# Antibody Fv variants against a polymerase nucleotidyl transferase domain-containing protein

Target sequence: MGLEENIDQRLKRIKPTLQEKYHVSKIGYFGSFAREEQTEESDIDILVEFSKPIGLEFVSLKEYLEQELNRSVDLVTVKALKPQLKESILREVIYQ

Starting Fv, numbered sequentially along each chain: VH: QITLKESGPTLVKPTQTLTLTCTFSGFSFTNSYRGVSWIRQPPGKALEWLASIWYDDNKYYNPSLKSRLTVTKDTSKNQVVLTMTNMDPVDTATYYCARLGLTSLDYWGQGTLVTVSS VL: DIQMTQSPSSLSTSVGDRVTITCRASQDIDVYVAWYQQKPGKAPKLLIYDAGTLQSGVASRFSGSGSGTDFTFTISSLQPEDVATYFCQQIDSTSETFGQGTKLEIK

Predicted structure:
Amino acid sequence: MGLEENIDQRLKRIKPTLQEKYHVSKIGYFGSFAREEQTEESDIDILVEFSKPIGLEFVSLKEYLEQELNRSVDLVTVKALKPQLKESILREVIYQ
Amino acid sequence: QITLKESGPTLVKPTQTLTLTCTFSGFSFTNSYRGVSWIRQPPGKALEWLASIWYDDNKYYNPSLKSRLTVTKDTSKNQVVLTMTNMDPVDTATYYCARLGLTSLDYWGQGTLVTVSS
Amino acid sequence: DIQMTQSPSSLSTSVGDRVTITCRASQDIDVYVAWYQQKPGKAPKLLIYDAGTLQSGVASRFSGSGSGTDFTFTISSLQPEDVATYFCQQIDSTSETFGQGTKLEIK
């Protein structure tokens, strides 16, 4: 209650839209927000998986998340992660 | 806004060592899962990767040039430095630094032309 | 060493035409291919990554496909502003290799 919704609360609230409109099967965040090291200017690193290919809606999803989280978002799929980074990111990610 | 800019000499003599600095803003190496690559392009020719350095200080080099290249970073200054030894006229090129994002080279500097000539 | 063989080396076609450029990798590189547009005197601009994913802010007439060794870049309807040189690139965490480039002109 209090002051402002955190990223966890915001992602939980919009999850029905993410599933229905954007076919998101799994969503989490990593990086500075997961480590609680974010600054006022930090981007949110978002990791997603889809239940089916979404094509151009990937850009629309990024914009939707930026609006709902009120912050720049770097959106990436698990498949797009470089192998060197994958283990570290998957260890850190906080799923909703 | 993410930006990168190359700086250093634009004219070097054969056998000299080239030192280029990439200064960037809008992101930091600190726990970022990002890196910086150096790429060059001789006039009218293809792009050639030189070296990469990642946030965790892992470094990778083009094997054909590895003996001449050193890449380092200064995380607090948001800088990456490329050193290339024993310059030759065939090394005349535009040198770029670019951000290694999560998947690709998503932001590029404007490039700096380095001419190697007596 | 991974090599990227890009074809054609140049292409001249008309506004509105479909443009196809191909790259072949010397070994299986999964989907780790990016495509860049470069206009004269400018730095390259990322268009496509992960073989077929469109970069934010890039027009939807650009697309890519492929996996393994054979990759294709397509402009569905050529526009005047698309005159440029296009490069494919193999890129993973340890190495990067560019194709030779394709110079695209309008008749």
């Amino acid at each position: 209650m209090g002051l402002e919704e955190n990223i966890d609360q915001r992602l939980k609230r919009i999850k029905p839209t993410l599933q229905e409109k954007y076919h998101v099967s799994k969503i989490g965040y990593f990086g500075s927000f997961a480590r609680e090291e974010q600054t006022e200017e930090s981007d949110i690193d978002i990791l997603v998986e889809f239940s089916k290919p979404i094509g151009l809606e990937f850009v629309s999803l990024k914009e939707y998340l930026e609006q709902e989280l009120n912050r720049s978002v770097d959106l990436v799929t698990v498949k797009a992660l470089k192998p060197q980074l994958k283990e570290s990111i998957l260890r850190e990610v906080i799923y909703q | 806004q993410i930006t990168l800019k190359e700086s250093g000499p634009t004219l070097v003599k054969p056998t000299q060592t080239l030192t280029l600095t990439c200064t960037f803003s809008g992101f930091s190496f600190t726990n970022s899962y990002r890196g910086v690559s150096w790429i060059r392009q001789p006039p009218g020719k293809a792009l050639e990767w030189l070296a990469s350095i990642w946030y965790d200080d892992n470094k990778y080099y083009n094997p054909s040039l590895k003996s001449r290249l050193t890449v380092t970073k200064d995380t607090s200054k948001n800088q990456v430095v490329l050193t290339m030894t024993n310059m030759d006229p065939v090394d005349t090129a535009t040198y770029y630094c670019a951000r290694l994002g999560l998947t690709s080279l998503d932001y590029w500097g404007q490039g700096t032309l380095v001419t190697v000539s007596s | 060493d991974i090599q990227m063989t890009q074809s054609p080396s140049s292409l001249s076609t008309s506004v509105g035409d479909r443009v196809t450029i191909t790259c072949r990798a010397s070994q299986d590189i999964d989907v780790y291919v990016a495509w860049y547009q470069q206009k004269p005197g400018k730095a390259p601009k990322l268009l496509i990554y992960d073989a077929g994913t469109l970069q934010s802010g890039v027009a939807s007439r650009f697309s890519g496909s492929g996996s393994g060794t054979d990759f294709t870049f397509t402009i569905s309807s050529l526009q005047p502003e698309d005159v440029a040189t296009y490069f494919c690139q193999q890129i993973d965490s340890t190495s990067e290799t560019f194709g030779q480039g394709t110079k695209l002109e309008i008749k």

All structures and binding outcomes described here are computed predictions, not measurements.

## H:R34N and H:L102Y

The first variant changes two heavy-chain residues (H: and L: mark the antibody chains, and target residues have no prefix). H:R34 in CDR-H1 forms salt bridges with D45 and D74, while H:L102 in CDR-H3 rests against F30 and V76.

The variant is predicted to bind far worse, so the starting design remains the parent. No reliable complex emerges. Lost charge pairing and crowding by the tyrosine are both plausible causes, but they cannot be separated here.

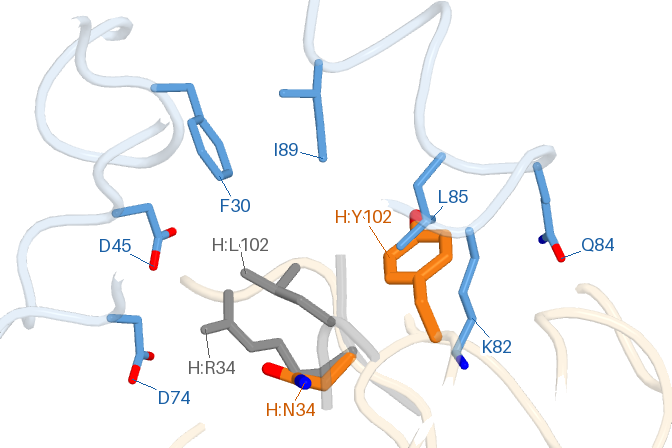
H:R34N and H:L102Y overlaid on the parent's pose near F30, D45 and D74, with old side chains gray, new ones orange and target residues blue. In every panel, a dashed line is a polar contact in that particular model; the text goes by what most predictions agree on, which may be fewer bonds.

## H:L100D

H:L100 in CDR-H3 has no consistent contact with the target. With aspartate here, predicted affinity increases greatly, and the variant becomes the parent.

H:D100 forms a salt bridge with K82, and H:L102 gains a main-chain hydrogen bond to the backbone of that lysine. H:Y33 now reaches G31 and L:V31 reaches K79, while L:S93 loses its packing against K82 and Q84. Giving the lysine a charged partner probably helps anchor the target loop that carries it.

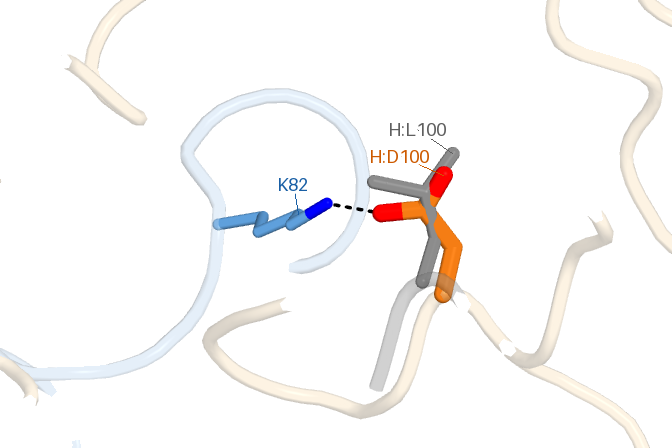
H:L100D with target K82.

## L:T53V

L:T53 in CDR-L2 lies against F58, on a target helix. Valine, which replaces the hydroxyl with a methyl, is predicted to weaken binding and is not kept.

The F58 contact survives, but H:Y33 loses G31 and H:R99 loses a salt bridge to D74. The local contacts do not explain these heavy-chain changes.

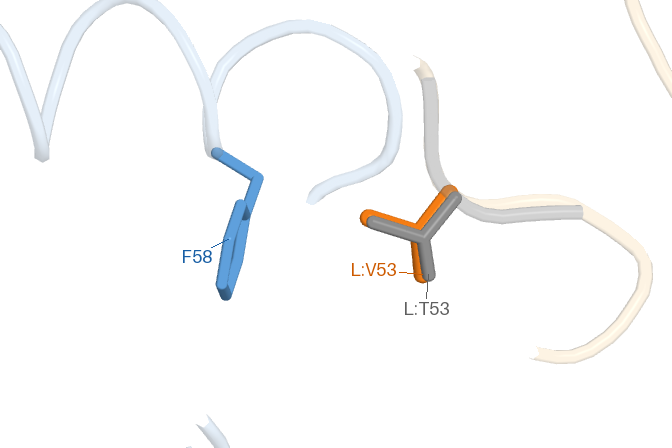
L:T53V beside target F58.

## H:F29L

H:F29 in CDR-H1 does not steadily engage the target. The leucine variant is predicted to bind more tightly and is carried forward.

Leucine makes no steady contact either, although L:Y49 now meets A80. The effect may be indirect, perhaps through the way CDR-H1 is supported.

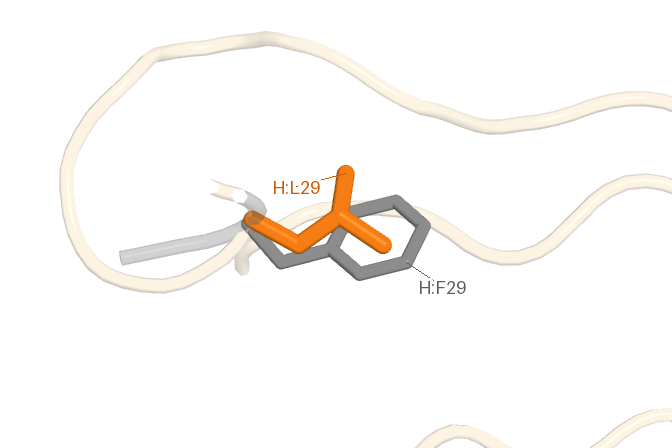
H:F29L, with no target residue near enough to show.

## H:R34K

H:R34 pairs with both D45 and D74, which lie on target strands. Lysine preserves its positive charge. Predicted binding is sharply reduced, and the parent keeps arginine.

Lysine pairs with D74 alone. The H:R99 bridge to D74 also disappears, as do the contacts of H:W54 and L:T94 with Q84. Charge alone seems insufficient: the broad guanidinium of arginine can span neighboring carboxylates more readily than the amine of lysine.

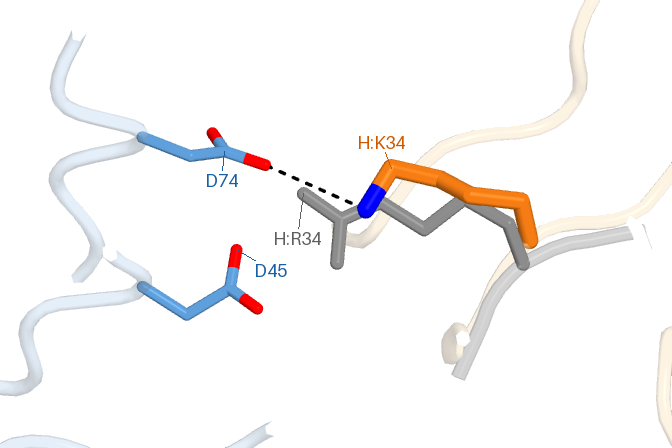
H:R34K with target D45 and D74.

## H:L102P

In the parent, H:L102 nestles against F30, V76 and L81, and its backbone hydrogen-bonds to that of K82. Proline is predicted to bind much more weakly and is rejected.

The backbone bond persists, but the side-chain packing is gone. Elsewhere, H:T103 picks up V76 and H:W54 loses Q84. Proline's compact ring probably cannot reach across this hydrophobic patch, and it may also constrain the loop.

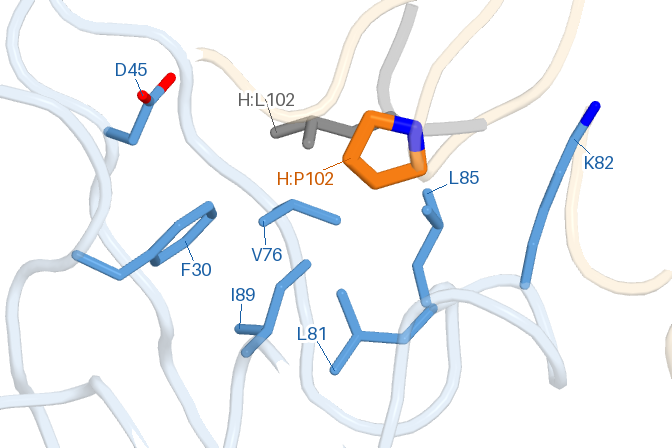
H:L102P among target residues including F30, V76, L81 and K82.

## L:V31T and L:I91V

L:V31 in CDR-L1 leans on K79, and L:I91 in CDR-L3 only grazes P83. Together the substitutions are predicted to strengthen binding, and both enter the parent.

L:T31 hydrogen-bonds to K79, L:D30 gains a salt bridge to the same lysine, and L:V91 settles against K82. The contacts of H:W54 with Q84 and L:Y49 with A80 fade. A hydroxyl plausibly suits the charged tip of K79, and the smaller valine may fit better beside K82, but neither substitution can be credited alone.

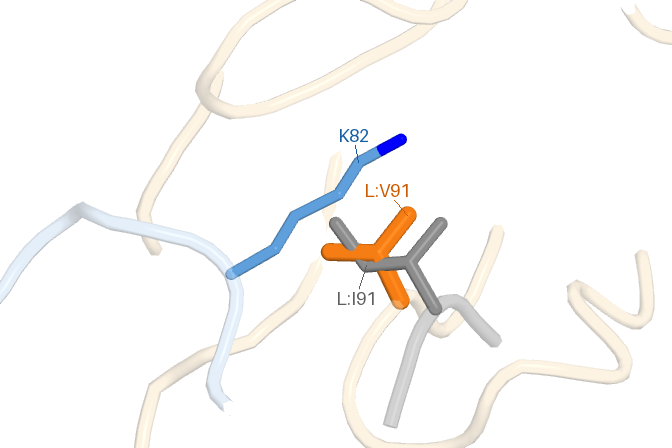
L:I91V beside target K82.

## H:W54D

H:W54 in CDR-H2 lays its ring against K82 and L85. With aspartate, predicted binding is essentially unchanged, and the parent stands.

The aspartate finds no steady partner. H:G101 gains a backbone hydrogen bond to K82, and K79 switches its salt bridge from L:D30 to L:D50. H:Y33 loses G31 and H:L102 loses L81. Either the tryptophan contributes little despite its size, or the new interactions offset its removal.

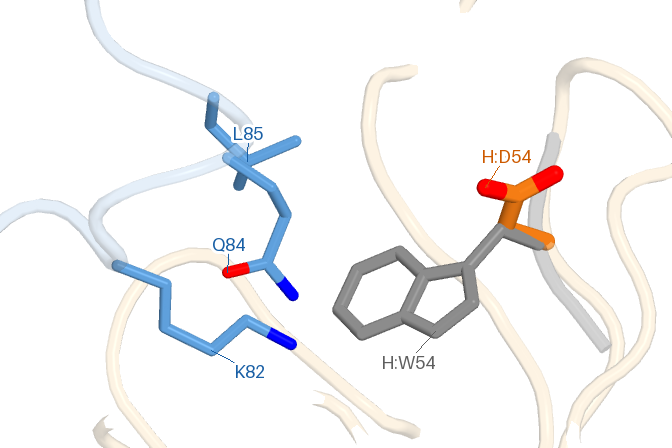
H:W54D near target K82, Q84 and L85.

## H:R34Q and H:S104F

H:R34 bridges D45 and D74, whereas H:S104 in CDR-H3 only brushes K82. Predicted affinity decreases steeply, and neither substitution is kept.

Glutamine holds neither aspartate, and phenylalanine remains marginal to K82. Also lost are the links from H:R99 to D74, H:L102 to L81 and L:T31 to K79. Given the H:R34K result, removing arginine is a likely cause, though the phenylalanine may contribute.

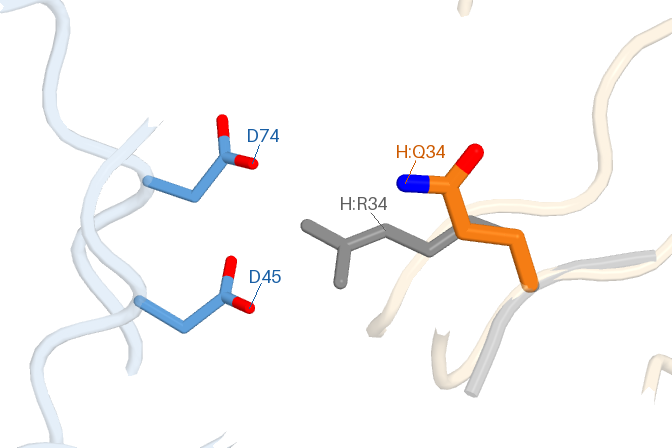
H:R34Q with target D45 and D74.

## L:S56D and L:D92Y

L:S56 in CDR-L2 sits against K62, and L:D92 in CDR-L3 makes glancing contact with P83. The variant is predicted to bind about as well as the parent, which is retained.

L:D56 adds a salt bridge to K62, L:Y92 still scarcely meets P83, and L:Y32 gains a hydrogen bond to the L81 backbone. The new bridge may only repay the cost of taking water away from its charges, or the two substitutions may offset each other.

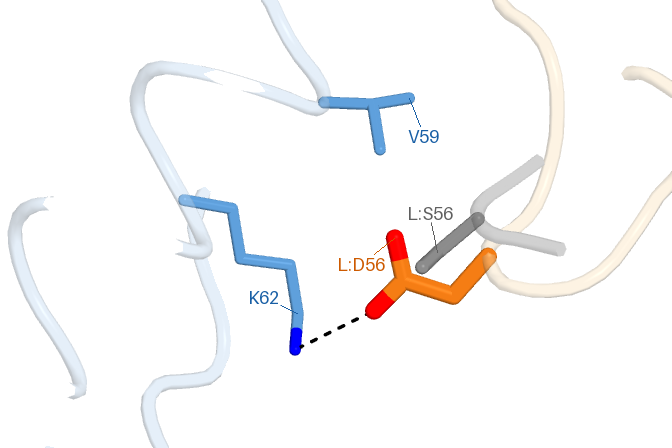
L:S56D near target V59 and K62.

## H:G101Y and H:L102W

In CDR-H3, H:G101 lies just within reach of K82 and L85. Its neighbor H:L102 covers F30, V76 and L81 and bonds to the K82 backbone. The double substitution is predicted to weaken binding severely and is dropped.

The complex cannot be modelled with confidence, so new contacts are unknown. Two large rings may overfill this site, and losing glycine may restrict the shape of the loop.

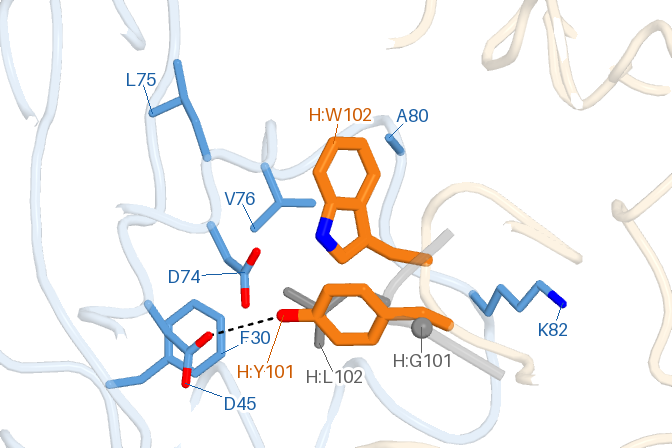
H:G101Y and H:L102W with target residues including F30, V76, A80 and K82.

## L:T31S

L:T31 hydrogen-bonds to K79. Serine, which lacks its methyl group, leaves predicted affinity about level, and threonine stays in the parent.

Serine makes the same hydrogen bond, while K79 trades L:D30 for L:D50 as its salt-bridge partner. The methyl therefore appears dispensable.

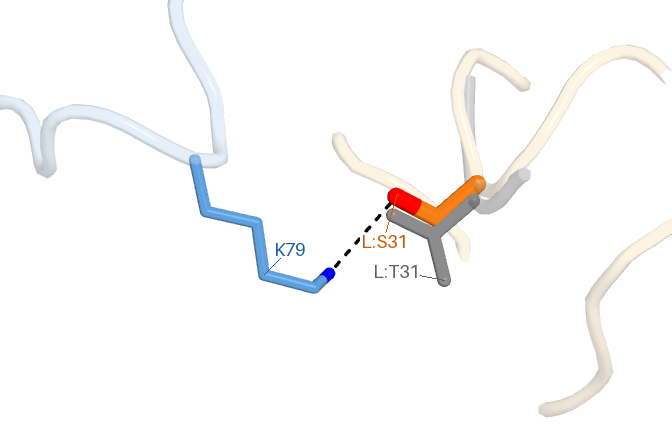
L:T31S with target K79.

## L:L54Y

L:L54 in CDR-L2 touches L56 on a target helix. The tyrosine variant is predicted to bind neither better nor worse and is not adopted.

Tyrosine keeps the L56 contact, and K79 again moves from L:D30 to L:D50. This spot seems to have room for either an aliphatic or an aromatic side chain.

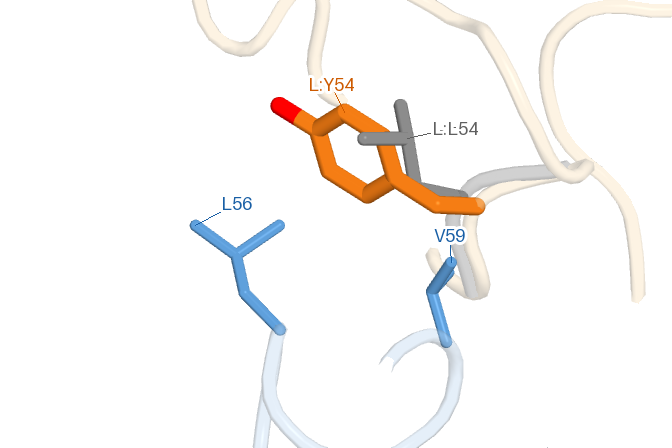
L:L54Y near target L56 and V59.

## L:Y49I

The framework residue L:Y49 skims F58, L75 and A80. Predicted binding hardly changes with isoleucine, so the parent is kept.

Isoleucine has no lasting target contact, while H:W54 regains Q84 and L:D50 pairs with K79. The faint contacts of the tyrosine probably add little.

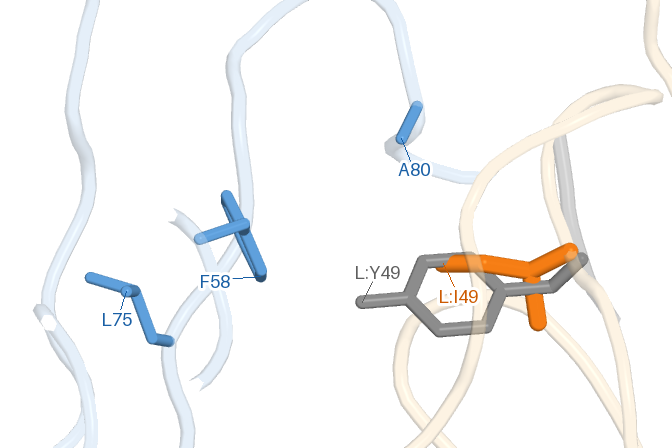
L:Y49I near target F58, L75 and A80.

## L:V91Q and L:D92M

L:V91 rests against K82, and L:D92 lies at the fringe of P83. Predicted affinity stays about the same, and the pair is not carried forward.

L:Q91 hydrogen-bonds to K82, while L:M92 remains peripheral. L:Y32 gains a bond to the L81 backbone, and K79 shifts from L:D30 to L:D50. A polar contact with K82 may be a fair exchange for a nonpolar one.

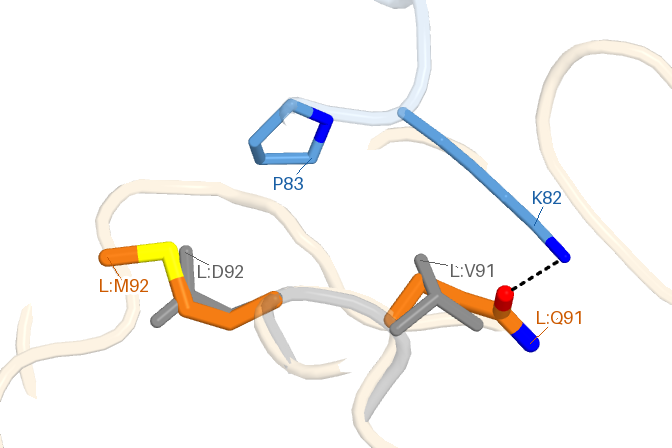
L:V91Q and L:D92M with target K82 and P83.

## The best design and what the target favors

The best design of the series carries H:F29L, H:L100D, L:V31T and L:I91V. It is predicted to bind far better than the starting Fv, with a confidently modelled interface.

Final Fv: VH: QITLKESGPTLVKPTQTLTLTCTFSGFSLTNSYRGVSWIRQPPGKALEWLASIWYDDNKYYNPSLKSRLTVTKDTSKNQVVLTMTNMDPVDTATYYCARDGLTSLDYWGQGTLVTVSS VL: DIQMTQSPSSLSTSVGDRVTITCRASQDIDTYVAWYQQKPGKAPKLLIYDAGTLQSGVASRFSGSGSGTDFTFTISSLQPEDVATYFCQQVDSTSETFGQGTKLEIK

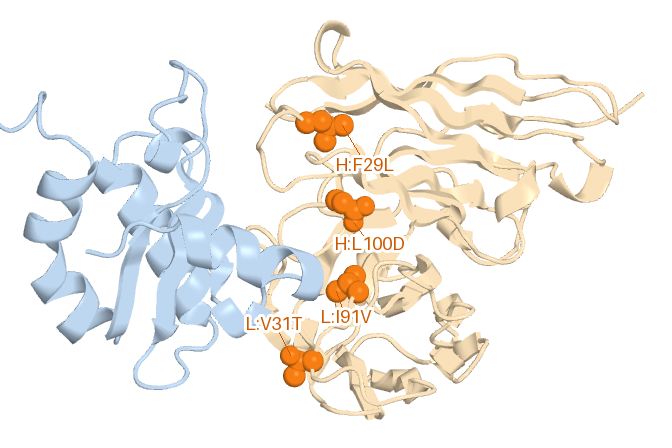
The whole final complex, with the target pale blue, the binder pale orange and side chains that differ from the start as orange spheres.

The predictions favor an interface built on three heavy-chain positions: arginine at H:34 to span D45 and D74, aspartate at H:100 to pair with K82, and leucine at H:102 to cover F30, V76 and L81. Around them, H:Y33 contacts F30, I89 and E92, H:R99 pairs with D74, and L:E96 pairs with K82, although no variant tests these residues directly.

The predictions also prefer leucine to phenylalanine at H:29 and threonine to valine at L:53. A small hydroxyl side chain at L:31, facing K79, is favored in combination with valine at L:91. Positions H:54, L:49, L:54, L:56 and L:92 tolerate the replacements tried, as does L:91 when glutamine accompanies L:M92.

Above all, the predictions argue against replacing H:R34, even with lysine, putting proline at H:102, or loading H:101 and H:102 together with large aromatic rings.